The target was a transcription elongation factor from Caldivirga, or possibly one domain of it.

Target sequence: MATLRYRCPYCGTRLTMISGGDELMVGCSKCGIYVIVNIDDALREVDSNVSSESVEKALARVMYKKYLMYSVKAMAVRESAKSINNSPQGR

Starting nanobody (VHH) sequence: QLQLVESGGGLVQAGGSLRLSCTASGSTYLMGWFRQGPGKEREFVAYIKVSSGSTYYADSVKGRFTISRDNAKNTLYLQMNSLKSEDTAVYYCAAAETRNVSNMVWGKGTRVTVSS

None of these binders was made or assayed, and all structures and binding effects were computed predictions.

## Step 1: Ser102Gly

Binder Ser102, which only grazed target Tyr34, Val35 and Ile36, was replaced by glycine. Engagement with the target likely remained steady. Gly102 lay loosely beside target Val35, Tyr70 and Ala74, while binder Arg99 and Asn100 gained hydrogen bonds to target Asn38 and Asp41, respectively. The serine side chain appeared to contribute little. The starting design remained the parent sequence, meaning the best design so far, on which the next variant was built.

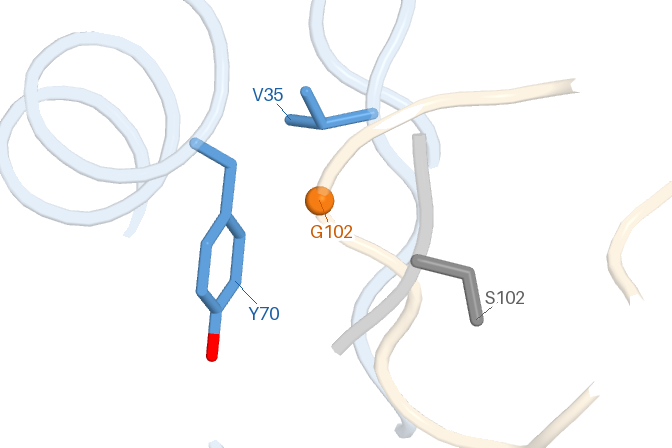
Ser102Gly near target Val35 and Tyr70, with the old binder laid onto the new pose (old side chain gray, new orange, target residues blue). The close-ups each come from a single predicted structure, whose polar contacts are dashed; some don't hold up in repeat predictions, and the text doesn't count them.

## Step 2: Tyr47Met

Binder Tyr47, which hydrogen-bonded to the backbone of target Gly20 and rested against target Met25, became methionine. Binding probably deteriorated sharply, and the complex could not be modelled reliably. Methionine kept some hydrophobic bulk but offered neither a ring nor a hydrogen-bond donor, and either loss may have mattered.

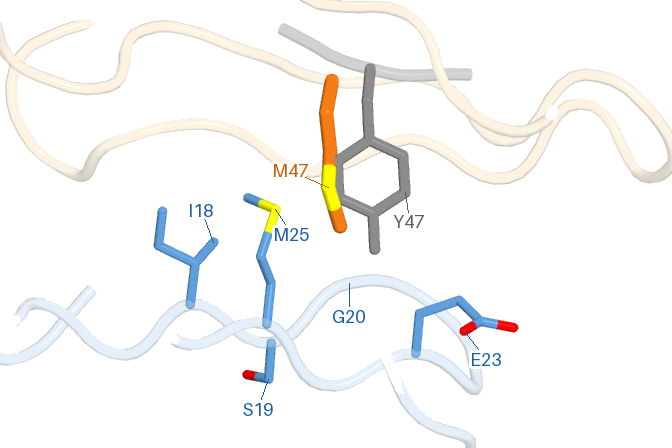
Tyr47Met with target Ile18, Ser19, Gly20, Glu23 and Met25.

## Step 3: Tyr47Val

The same binder tyrosine, in contact with target Gly20 and Met25, was changed to valine. Predicted binding suffered greatly, and no dependable binding mode emerged. A short, nonpolar side chain presumably could not span the distance to the target, and it could not supply the hydrogen bond.

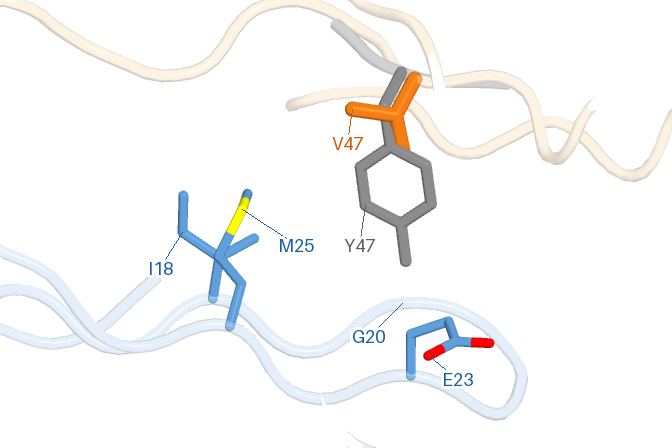
Tyr47Val with target Ile18, Gly20, Glu23 and Met25.

## Step 4: Tyr29Met/Tyr56His

Binder Tyr29, which touched and hydrogen-bonded to target Glu23, became methionine, and binder Tyr56, which lay over target Gly20 and Gly21, became histidine. Compared with the parent sequence, the pair produced much looser predicted binding. The variant could not be placed with confidence, and the effects of the two replacements could not be separated.

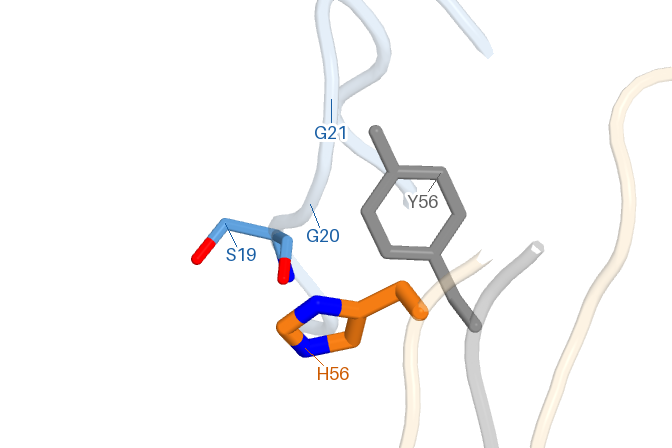
Tyr56His with target Ser19, Gly20 and Gly21.

## Step 5: Asn103Val/Met104Arg

Valine replaced binder Asn103, which contacted Ala74 in a target helix, and arginine replaced binder Met104, which rested on Tyr34 and Ile36 in a target strand. Incorporating both was predicted to reduce affinity.

Val103 took over the packing against target Tyr34 and Ile36 and paired with the Tyr34 backbone, while Arg104 lay near target Lys73. Repulsion between these positive charges was a plausible cost, although this step isolated neither replacement.

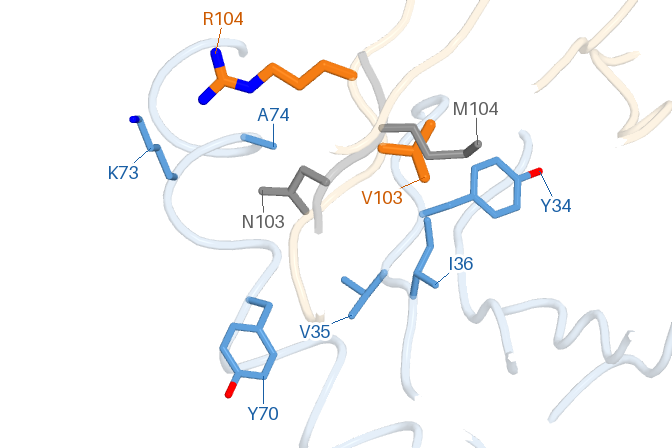
Asn103Val/Met104Arg with target Tyr34, Ile36, Tyr70, Lys73 and Ala74.

## Step 6: Ser102Asp

Aspartate replaced binder Ser102, which lightly brushed the target strand from Tyr34 to Ile36. Engagement likely faded severely, and no trustworthy complex was obtained. Because glycine had been tolerated, the added charge or bulk was a likelier cause than the missing hydroxyl.

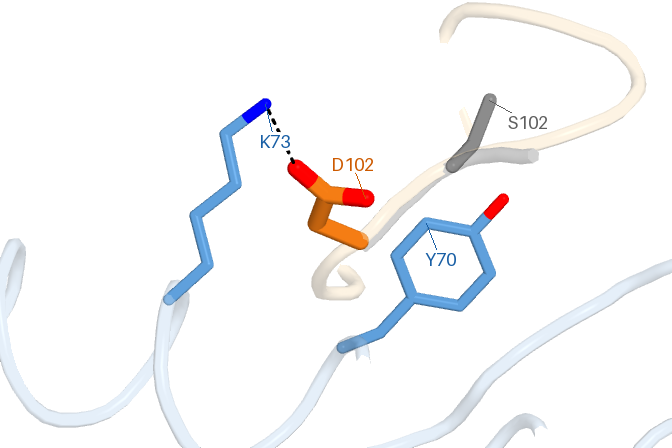
Ser102Asp with target Tyr70 and Lys73.

## Step 7: Lys49Pro

Binder Lys49, which formed salt bridges with target Asp22 and Glu23 and lay against the latter, became proline. Binding probably deteriorated. The binder's placement was too uncertain to assign new contacts. Proline restricts the backbone and lacks an amide hydrogen, so local distortion may have been responsible, quite apart from the lost charge.

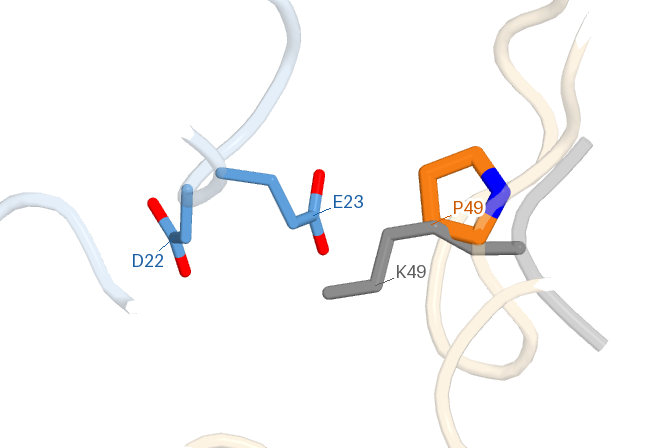
Lys49Pro with target Asp22 and Glu23.

## Step 8: Tyr56Gln

Binder Tyr56, which covered target Gly20 and Gly21, was replaced by glutamine. Predicted binding suffered, and the model settled on no clear arrangement. Glycines leave their backbone exposed, and a flat aromatic ring probably covered this loop better than a flexible polar chain could.

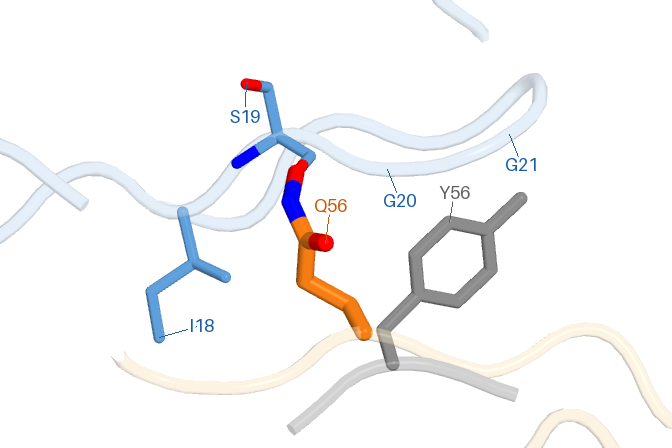
Tyr56Gln with target Ile18, Ser19, Gly20 and Gly21.

## Step 9: Tyr47Lys

Lysine replaced binder Tyr47, the partner of target Met25 and the Gly20 backbone. Relative to the parent sequence, it produced looser computed binding.

Lys47 still rested on target Met25 but hydrogen-bonded to the backbone of Glu23 instead of Gly20. New packing elsewhere, including binder Ala96 against target Ile36, did not compensate. Its length and donor group may explain why lysine cost less than methionine or valine, while still falling short of tyrosine.

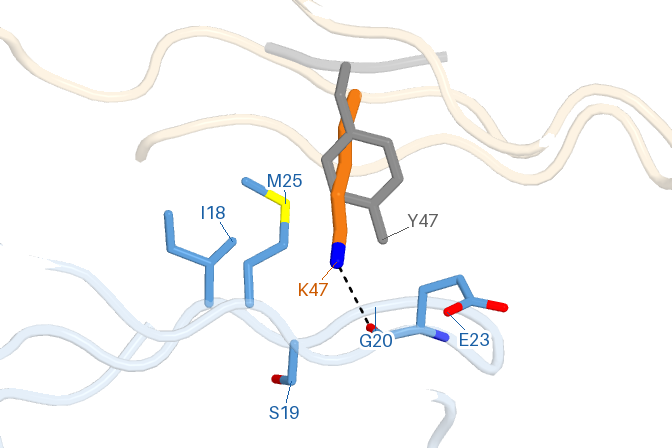
Tyr47Lys with target Ile18, Ser19, Gly20, Glu23 and Met25.

## Step 10: Tyr29Phe/Leu30Thr

Binder Tyr29, hydrogen-bonded to target Glu23, became phenylalanine, and binder Leu30, seated against target Met25, became threonine. Incorporating the pair was expected to reduce affinity greatly. No reliable bound structure resulted. One replacement removed a hydroxyl and the other shortened a hydrophobic side chain, and either or both could have caused the decline.

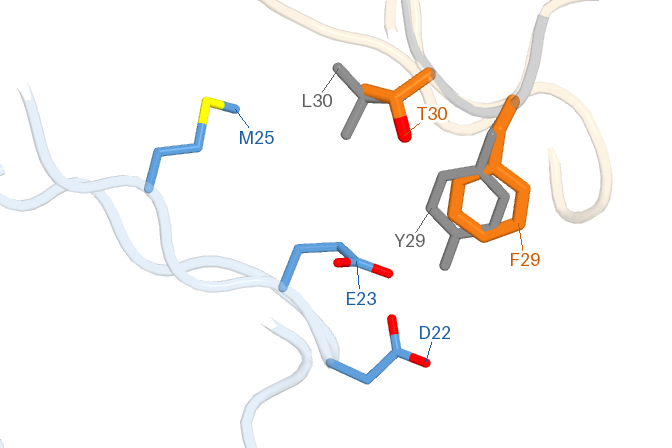
Tyr29Phe/Leu30Thr laid onto the earlier design's pose, with target Asp22, Glu23 and Met25.

## Step 11: Asn100Leu/Val101Pro

Leucine replaced binder Asn100, which scarcely reached target Ile36, Val37 and Asp41, and proline replaced binder Val101, which leaned on target Tyr70. Engagement with the target likely intensified.

Leu100 packed against target Glu23, Ile36 and Val37, and Pro101 against Val37 and Tyr70. Binder Asn103 gained a hydrogen bond to the target Tyr70 backbone, whereas binder Tyr29 lost contact with target Glu23. Broader hydrophobic coverage and a stiffer loop could both have helped. The double variant became the parent sequence.

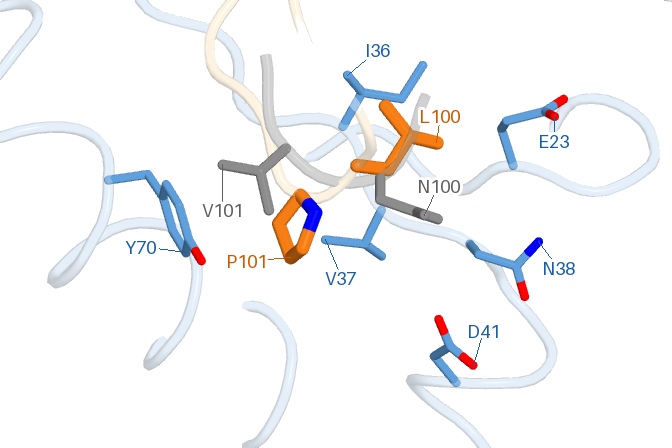
Asn100Leu/Val101Pro with target Glu23, Ile36, Val37, Asn38, Asp41 and Tyr70.

## Step 12: Met104Tyr

Binder Met104, which paired backbone to backbone with target Tyr34 and lay across Tyr34 and Ile36, became tyrosine. Binding probably deteriorated a great deal, leaving no credible model of the complex. A wide, rigid ring may have fitted poorly where flexible methionine could adapt to the strand's surface.

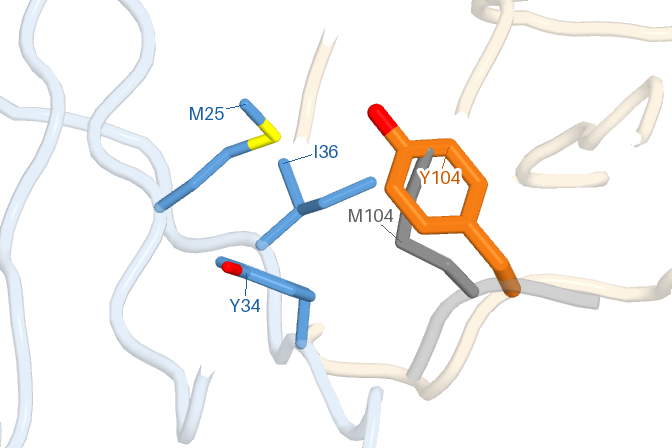
Met104Tyr with target Met25, Tyr34 and Ile36.

## Step 13: Ser102Arg

Binder Ser102, whose backbone now hydrogen-bonded to that of target Ile36, was changed to arginine. Modelled binding suffered.

Arg102 kept the backbone bond, but binder Leu100 lost its packing against target Ile36 and Val37. Binder Arg99 gained a salt bridge with target Asp41 while approaching the like charge of target Arg44. The large side chain appeared to disturb the surrounding loop without adding contacts of its own.

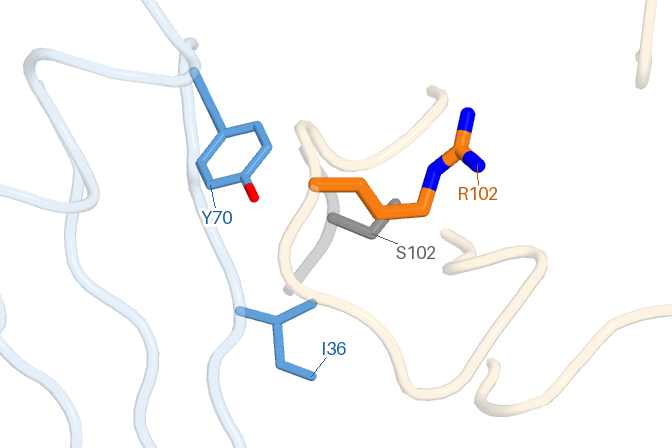
Ser102Arg with target Ile36 and Tyr70.

## Step 14: Lys49Ile/Pro101Ile

Isoleucine replaced both binder Lys49, salt-bridged to target Asp22 and Glu23, and binder Pro101, nestled against target Val37 and Tyr70. Compared with the parent sequence, this produced far looser predicted binding.

The binder shifted on the target. Ile49 rested on target Glu23, but Ile101 only skimmed target Tyr34, Val35 and Ile36. Target Ile36 also lost its packing with binder Leu100 and its backbone bond to binder Ser102. This disruption plausibly explained the decline, but the step alone could not assign it to either replacement.

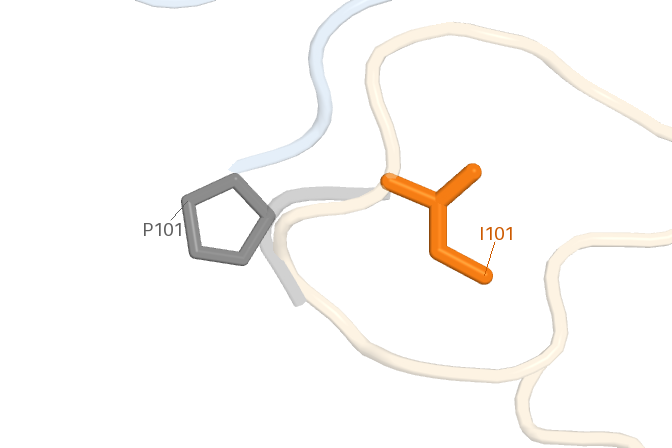
Pro101Ile, with the old binder laid onto the new pose and no target residue close enough to be drawn.

## Step 15: Lys49Ile

Binder Lys49, the charged partner of target Asp22 and Glu23, was changed to isoleucine on its own. Incorporating Lys49Ile was predicted to boost affinity, and it was carried into the parent sequence.

Ile49 packed against target Glu23. Binder Tyr29, Leu30 and Glu41 gained contact with target Glu23, Met25 and Lys30, respectively, although binder Tyr47 lost its packing against target Gly20. Surface salt bridges often yield little once the cost of shedding water is paid, so closer packing may have outweighed them. The result also implicated Pro101Ile, alone or in combination, in the preceding decline.

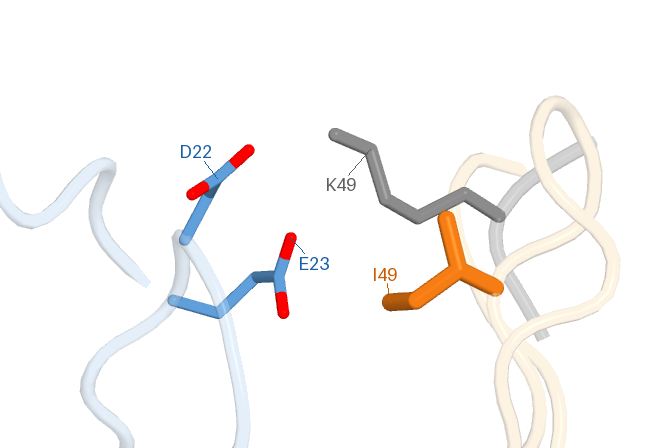
Lys49Ile with target Asp22 and Glu23.

## Step 16: Tyr47Leu/Ser102Thr

Binder Tyr47, still contacting target Gly20 and Met25, became leucine, and binder Ser102, paired with the target Ile36 backbone, became threonine. Engagement likely faded sharply, and the binding mode was unresolved. Losing the tyrosine had been costly in every earlier case and may have sufficed here, but the effect of threonine remained unknown.

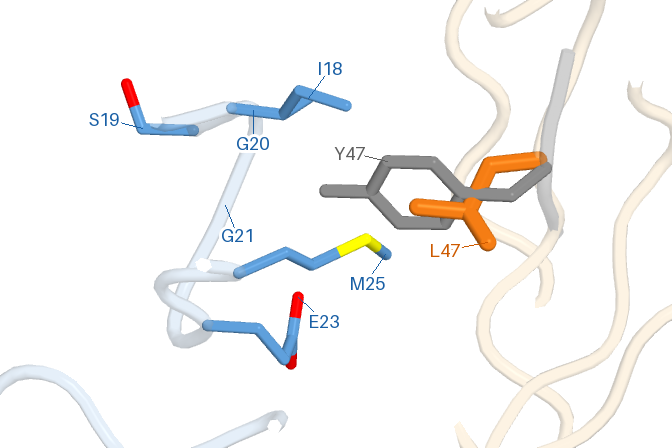
Tyr47Leu laid onto the earlier design's pose, with target Ile18, Ser19, Gly20, Gly21, Glu23 and Met25.

## Step 17: Tyr56Gln/Leu100Ser

Glutamine replaced binder Tyr56, which covered target Gly20 and Gly21 and hydrogen-bonded to the Gly20 backbone. Serine replaced binder Leu100, which lay against target Ile36. Binding probably deteriorated greatly, and no convincing complex was found. Tyr56Gln alone had been less damaging in an earlier parent sequence, so removing the leucine may have added to the cost.

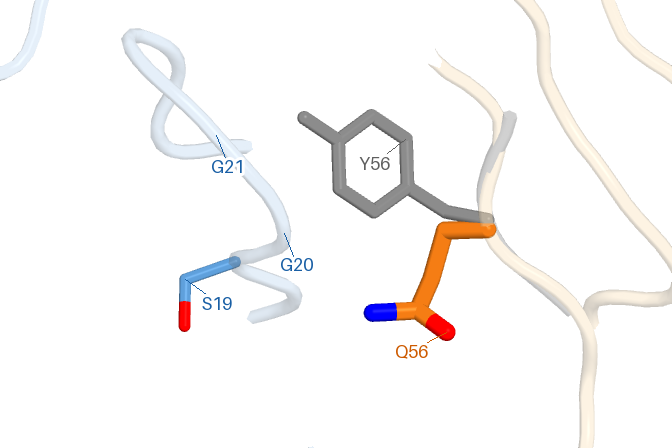
Tyr56Gln laid onto the earlier design's pose, with target Ser19, Gly20 and Gly21.

## Step 18: Tyr29His/Met104Val

Binder Tyr29, which touched target Glu23, became histidine. Binder Met104, which spanned target Met25, Tyr34 and Ile36 and paired with the Tyr34 backbone, became valine. Predicted binding suffered severely.

His29 touched and hydrogen-bonded to target Glu23, and binder Leu30 gained contact with target Ile36. Val104 kept the methionine's contacts except that with target Met25. Its shorter reach may have mattered, but these modest changes did not explain so large a loss, and neither replacement was tried alone.

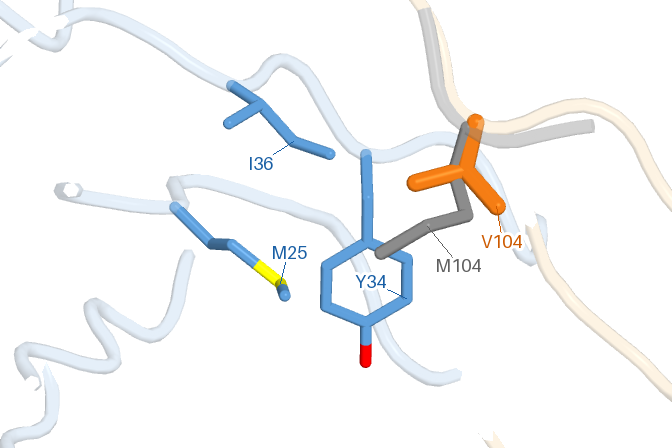
Met104Val with target Met25, Tyr34 and Ile36.

## Step 19: Asn103Val

Binder Asn103, which lay against target Tyr70 and hydrogen-bonded to its backbone, was replaced by valine. Compared with the parent sequence, this produced tighter predicted binding, and the replacement was kept.

Val103 retained the packing against target Tyr70 without the hydrogen bond. A nonpolar, β-branched residue may have suited both the aromatic neighbor and the extended binder backbone here. The result pointed to Met104Arg as the liability in step 5, although the parent sequences differed.

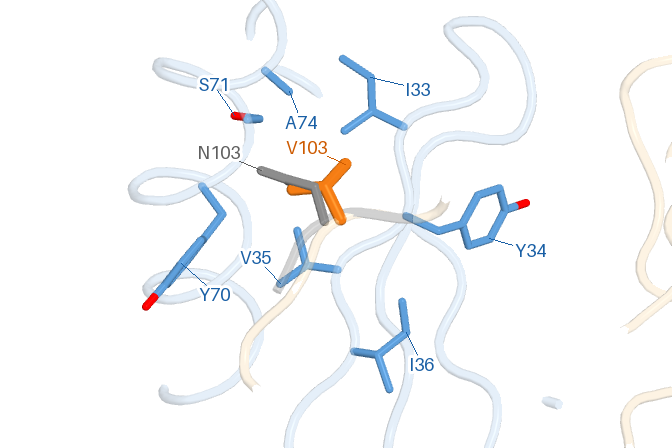
Asn103Val with target Tyr34, Val35, Ile36, Tyr70 and Ala74.

## Final design and interface preferences

The best design overall carried Lys49Ile/Asn100Leu/Val101Pro/Asn103Val. It was predicted to bind far better than the starting nanobody, and its interface was modelled with confidence.

Final sequence: QLQLVESGGGLVQAGGSLRLSCTASGSTYLMGWFRQGPGKEREFVAYIIVSSGSTYYADSVKGRFTISRDNAKNTLYLQMNSLKSEDTAVYYCAAAETRLPSVMVWGKGTRVTVSS

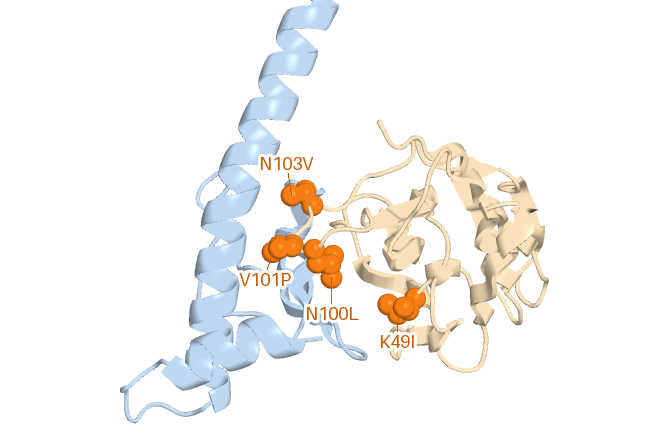
The whole final complex, with the target pale blue, the binder pale orange and the side chains that differ from the start shown as orange spheres.

The predictions favored a largely hydrophobic binder segment running alongside the target strand, with the backbones of binder Ser102 and Met104 bonded to target Ile36 and Tyr34. The preferred binder residues were leucine at 100 against target Ile36, proline at 101 against Val37 and Tyr70, valine at 103 against Tyr70, and flexible methionine at 104 across Met25, Tyr34 and Ile36. Position 102 was best kept small and uncharged.

Around the target's glycine loop, the predictions favored tyrosines at binder positions 47 and 56, the first bonding to the Gly20 backbone and the second covering Gly20 and Gly21. At binder position 49, isoleucine was preferred to lysine despite the acidic target residues nearby. Binder Tyr29 and Leu30 met target Glu23 and Met25 but were never varied singly. Binder Phe34, Phe44 and Trp106 together covered target Ile18 and Tyr34, and binder Glu41 and Arg42 hydrogen-bonded to target Ser29, though no alternatives were tried at these positions.

Within the binder, the predictions argued against removing Tyr47 or Tyr56, placing proline at 49, charge at 102 or tyrosine at 104. Less directly, they also disfavored exchanging Pro101 for isoleucine or Met104 for arginine.